Side-chain requirements of a minibinder directed at a restriction system protein

The target was a restriction system protein from Alphaproteobacteria, represented by a sequence that may correspond to a single domain: MAIRDVQTLMLPVLREAAADEVRIGDVVERLTNNFHLTSEERSHLLPSGRQTTFANRVHWAKSYLGKAGIVELTRRAHFRITARGREVLAQPPDRIDIKYLTRFPEF

The site comprised a helical stretch from Asn56 to Lys67, a loop bearing Pro47, Ser48 and Arg50, and a strand from Leu73 to Arg75 that continued into a loop at Arg76 and Ala77. All structures and binding effects described here were predicted by computation, and none was measured.

The starting design was a 64-residue minibinder: MSKKEKIKILKDELQMQQEFFAYLLDAYKKSKSSIKKDLLIDEIERNMYPMEDTLAALEKLENQ

Backbone model:
Amino acid sequence: MAIRDVQTLMLPVLREAAADEVRIGDVVERLTNNFHLTSEERSHLLPSGRQTTFANRVHWAKSYLGKAGIVELTRRAHFRITARGREVLAQPPDRIDIKYLTRFPEF
Amino acid sequence: MSKKEKIKILKDELQMQQEFFAYLLDAYKKSKSSIKKDLLIDEIERNMYPMEDTLAALEKLENQ
């Protein structure tokens, strides 16, 4: 079963937040559809049984982007791109990974 | 998936949760904006429940 890891999801998550604020749950739904996850991947749970693996990966991708100052909170469960995030999208790497994020002092 | 593999996944998740929770608390402490502090409180609350779920799952598996 191919589940996208956190480091492959940070750029897709950033792109979802580029136009306007987004709710994290809506980002999970949109990326689930965009990546054409199988029914098995969509329903695969972490060992706690409380969260799907894919939703967990998307939440962590958003959290790391936030720590790096690339997205910012706007209201409960909502976030948007920052000026730093727009600079990243102007010259995007092939992927945003943890090594890439270390260039930012806040990370 | 074996019990040992489940425990490792949960411990790795807990490590990430603890580190991020500490980051949020520090960001809250350092923020001078009341609006940003309110947003950080919301984010801290949102991160508490997944950490509690991870701990509960670890306790259940380690007591089997």

In the binder's first helix, Lys6, Ile9 and Leu10 lay against target Pro47, while Glu13, Met16, Gln17 and Phe20 gathered around target Trp60 and Tyr23 reached target Lys67. The second helix met the target's strand and loops, and its acidic residues formed salt bridges with target Arg50, Lys62 and Arg76. Each candidate carried one replacement in the best design so far, termed the parent sequence, and was compared with that parent.

The p.Gln15Lys variant of the binder was predicted to keep its affinity. Neither glutamine nor lysine at this first-helix position made a persistent contact with the target, which probably explained why the added charge mattered so little. The replacement was not retained.

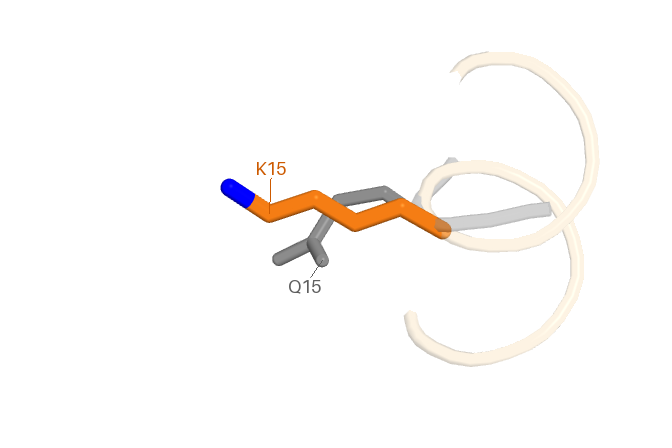
The p.Gln15Lys replacement, with the old side chain in gray and the new in orange; target residues, blue in close-ups, were too distant to be drawn here. In every panel, a dashed line is a polar contact in that particular model; the text counts only contacts that most of the models share.

Against the parent sequence, the p.Ala57Glu candidate was predicted to bind far more weakly. Ala57, in the second helix, had rested against target Ser48, whereas the variant could not be placed reliably on the target. A longer, charged side chain may have been hard to fit beside this loop, and alanine was kept.

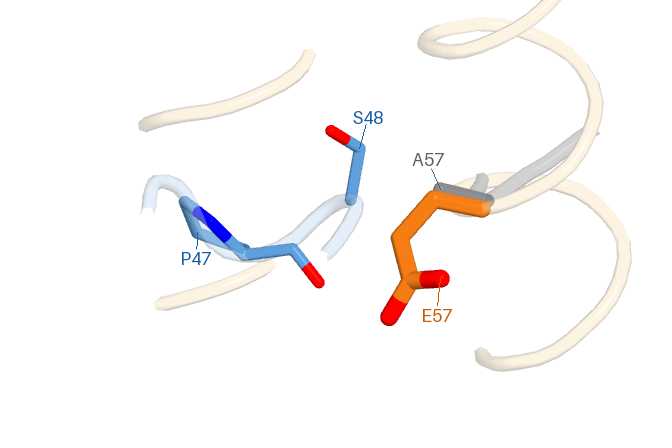
The p.Ala57Glu variant laid onto the parent's pose, with target Pro47 and Ser48.

For p.Tyr23Glu, modelled binding was severely impaired. The tyrosine had lain against target Lys67, and without it no dependable binding arrangement emerged. Although glutamate might in principle pair with lysine, an aromatic ring can cover the hydrocarbon part of its side chain, which may have mattered more. The candidate was discarded.

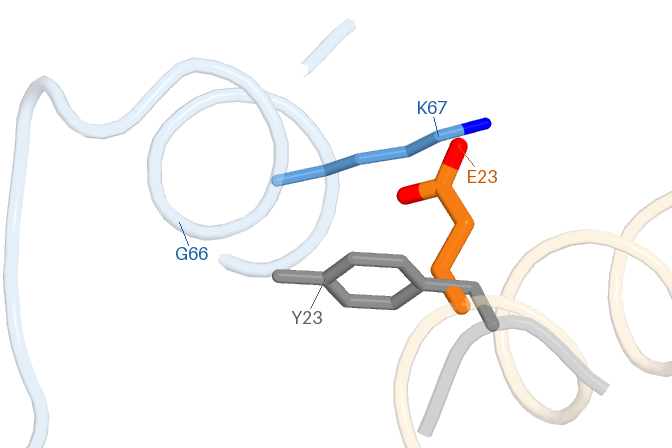
The p.Tyr23Glu variant superimposed on the parent's pose, beside target Gly66 and Lys67.

The p.Met16Trp variant showed a large loss of predicted affinity. Met16 had been in contact with target Trp60, but the variant's position on the target was uncertain. Flexible methionine can adapt to a neighbouring ring in ways that a bulky, rigid indole perhaps could not. Methionine was retained.

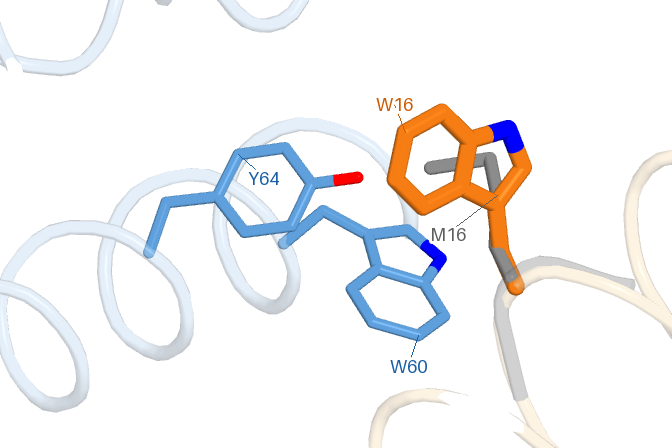
The p.Met16Trp variant overlaid on the parent's pose, with target Trp60 and Tyr64.

Compared with the parent sequence, p.Lys6Gln was expected to bind much more weakly and was rejected. Lys6 had leaned on target Pro47, presumably through its methylene groups, and the glutamine variant yielded no well-defined complex. The replacement both shortened the side chain and removed its charge, and these effects could not be separated.

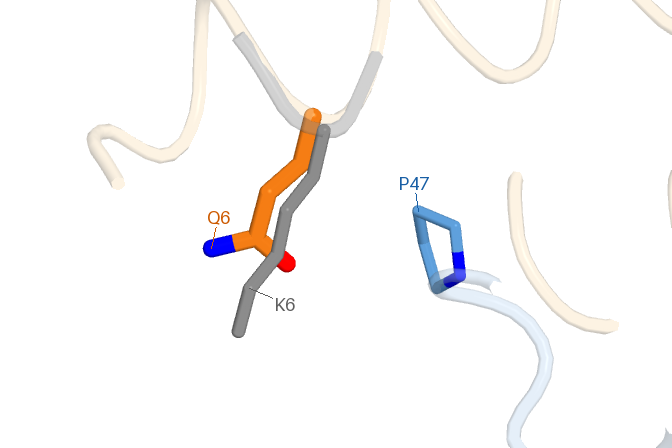
The p.Lys6Gln variant laid onto the parent's pose, near target Pro47.

Predicted binding was improved in the p.Ile35Lys candidate. Ile35, in the second helix, had made no lasting contact with the target, and lysine only grazed target Thr74. So marginal a contact did not readily explain the gain, although a polar residue may have suited the edge of the interface better than a hydrophobic one. This candidate became the parent sequence.

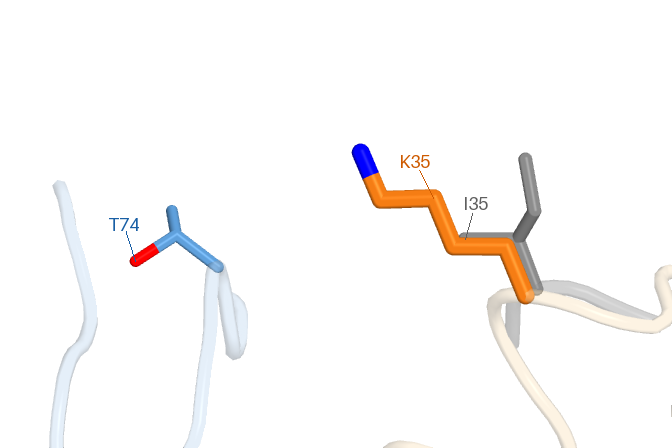
The p.Ile35Lys replacement beside target Thr74.

The p.Arg46Phe variant was predicted to lose affinity. In the new parent, Arg46 of the second helix lay against target Arg76 and Ala77, whereas phenylalanine met target His59 instead. The new contact apparently did not compensate for leaving the loop, and the replacement was dropped.

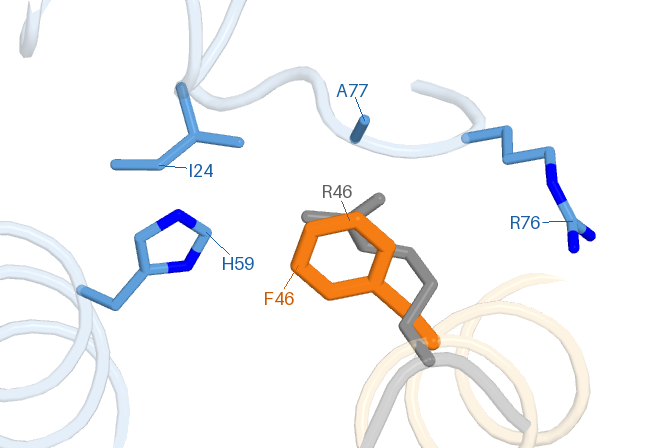
The p.Arg46Phe replacement with target Ile24, His59, Arg76 and Ala77.

Relative to the parent sequence, p.Lys6Leu was computed to bind far more weakly and was set aside. Lysine had contacted target Pro47, but with leucine the binder had no reliable placement. Since neither polar glutamine nor hydrophobic leucine could stand in for it, the length of lysine, its charge or both seemed important.

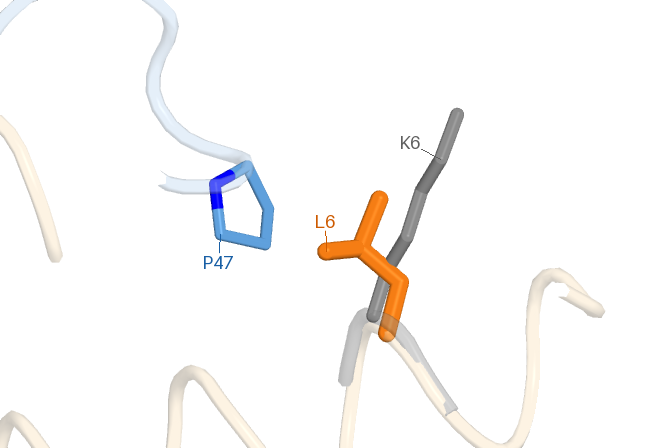
The p.Lys6Leu variant superimposed on the parent's pose, with target Pro47.

For p.Arg46Leu, modelled binding was improved. Leucine preserved the contacts that arginine had made with target Arg76 and Ala77, while removing a positive charge that target Arg76 may have repelled. Phenylalanine had also removed that charge, so the benefit probably depended on a shape that still fitted against the loop. This candidate, carrying both Lys35 and Leu46, became the parent sequence.

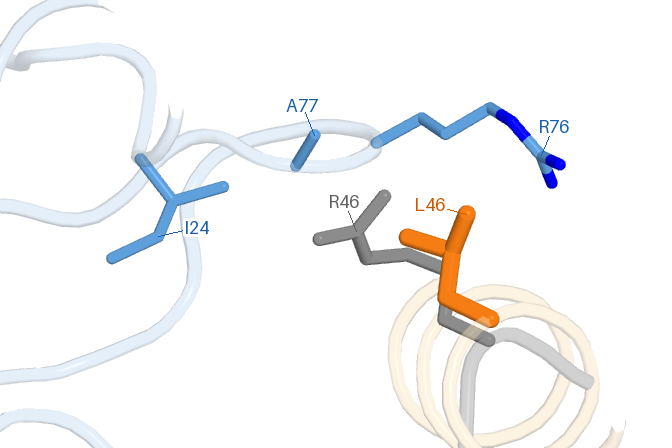
The p.Arg46Leu replacement with target Ile24, Arg76 and Ala77.

The p.Leu39Met variant suffered a large fall in predicted affinity and was not carried forward. At this second-helix position, both leucine and methionine lay along target Leu73, Thr74 and Arg75. The contacts therefore did not explain the loss, although branched leucine may have fitted the strand more snugly than the more flexible methionine.

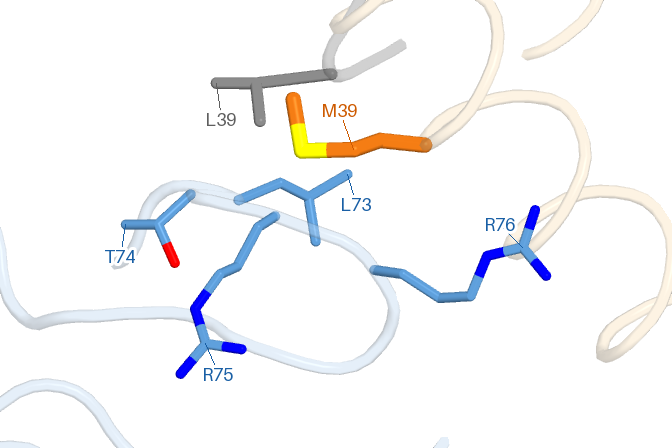
The p.Leu39Met replacement alongside target Leu73, Thr74, Arg75 and Arg76.

The p.Tyr23Trp candidate and the parent sequence were predicted to bind about equally well. Tryptophan maintained the contact with target Lys67, which binder Phe20 now also reached. Together with the glutamate result, this suggested that position 23 needed a broad aromatic surface, which either ring could supply. With no clear gain, tyrosine stayed.

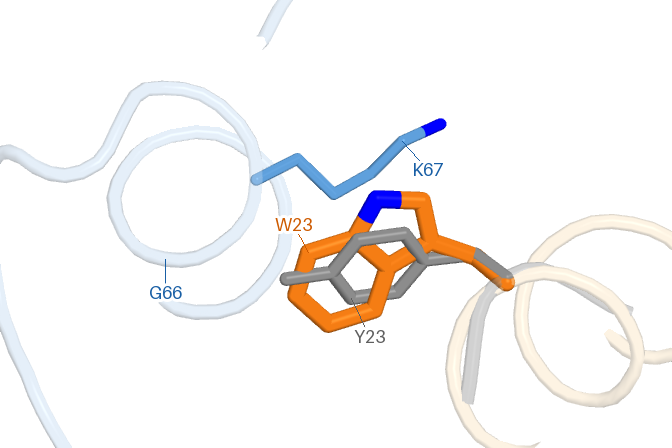
The p.Tyr23Trp replacement beside target Gly66 and Lys67.

When p.Ala57Glu was introduced into the parent bearing Lys35 and Leu46, computed binding was severely impaired. Alanine had still touched target Ser48, and glutamate again left the complex poorly defined. The gains elsewhere in the helix had evidently not made room for this replacement, and it was discarded.

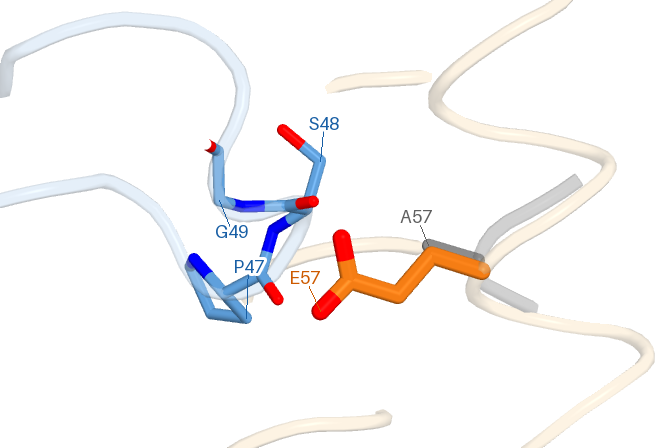
The p.Ala57Glu variant overlaid on the parent's pose, with target Pro47, Ser48 and Gly49.

The p.Glu13Arg variant lost a great deal of predicted affinity. Glu13 had formed hydrogen bonds with target Asn56 and Trp60 and had also lain against the tryptophan, whereas no trustworthy arrangement was found with arginine. A carboxylate accepts hydrogen bonds from amide and indole NH groups, a role that the longer, positively charged donor probably could not fill. Glutamate was kept.

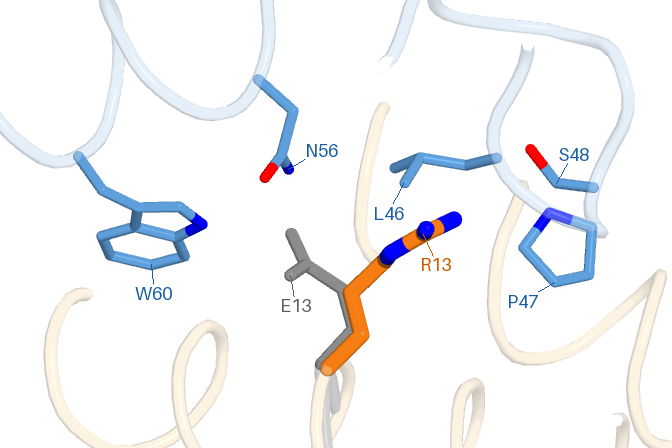
The p.Glu13Arg variant laid onto the parent's pose, with target Leu46, Pro47, Ser48, Asn56 and Trp60.

Set against the parent sequence, p.Ala57Leu was expected to bind far more weakly and was rejected. Leucine contacted target Pro47 in place of Ser48, and the binder shifted. Binder Met16 gained a contact with target Ile98, binder Phe20 reached target Lys67, and binder Glu43 formed a hydrogen bond with target Ser63. However, binder Lys6, Ile9 and Leu10 all parted from target Pro47. As both charged and hydrophobic replacements had fared badly, size was the likeliest constraint at position 57.

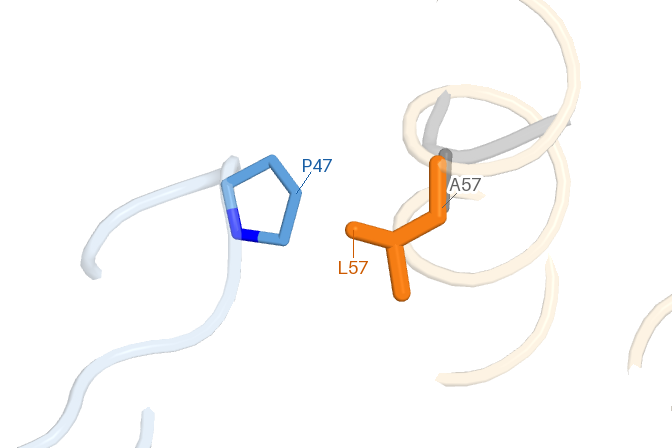
The p.Ala57Leu replacement near target Pro47, with the parent binder laid onto the new pose.

Predicted binding was greatly impaired in the p.Phe20Arg candidate. Phe20 had sat against target Trp60 and Ser63, and the variant could not be positioned with any certainty. Arginine probably sacrificed aromatic packing while bringing positive charge towards a target helix that already carried Lys62 and Lys67. The parent sequence was retained.

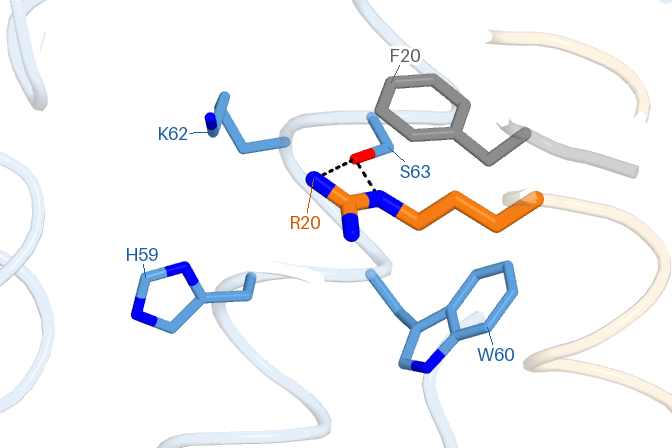
The p.Phe20Arg replacement with target His59, Trp60, Lys62 and Ser63.

The p.Glu43Asn variant showed a steep loss of computed affinity and was not adopted. In the second helix, Glu43 had touched target Leu73 and formed a salt bridge with target Lys62. The shorter, neutral asparagine kept only the Leu73 contact, and the separate bridge between binder Asp53 and target Arg50 also disappeared. The loss of both charge pairs plausibly accounted for the result.

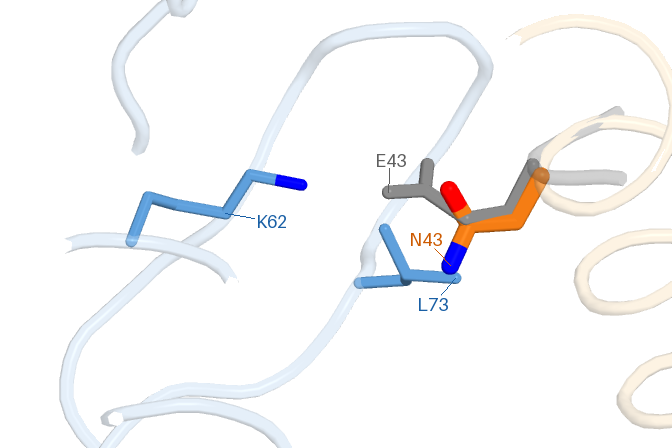
The p.Glu43Asn replacement with target Lys62 and Leu73.

The best design overall combined p.Ile35Lys with p.Arg46Leu and was predicted to bind far better than the starting design, with a confidently modelled interface. Its sequence was: MSKKEKIKILKDELQMQQEFFAYLLDAYKKSKSSKKKDLLIDEIELNMYPMEDTLAALEKLENQ

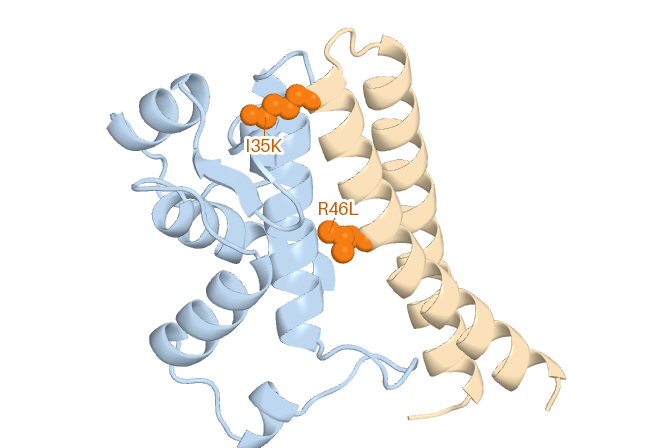
The whole final complex, with the target in pale blue, the binder in pale orange and the side chains introduced by p.Ile35Lys and p.Arg46Leu as orange spheres.

Taken together, the predictions favored a first helix with lysine at position 6 against target Pro47, glutamate at 13 to hydrogen-bond with target Asn56 and Trp60, flexible methionine at 16 and aromatic phenylalanine at 20 against that tryptophan, and an aromatic ring at 23 beside target Lys67. In the second helix, they favored lysine over isoleucine at peripheral position 35, leucine at 39 along the target strand, leucine at 46 against target Arg76 and Ala77, and a small alanine at 57 next to target Ser48. They also favored glutamate at 43, opposite target Lys62. Binder Asp42 and Glu45 paired with target Arg76, and binder Asp53 with target Arg50, although these positions were never varied. The changes to avoid, according to the predictions, were added bulk at 16 or 57, arginine at 13 or 20, glutamate at 23, phenylalanine at 46, shorter neutral residues at 6 or 43, and even the conservative exchange of leucine for methionine at 39.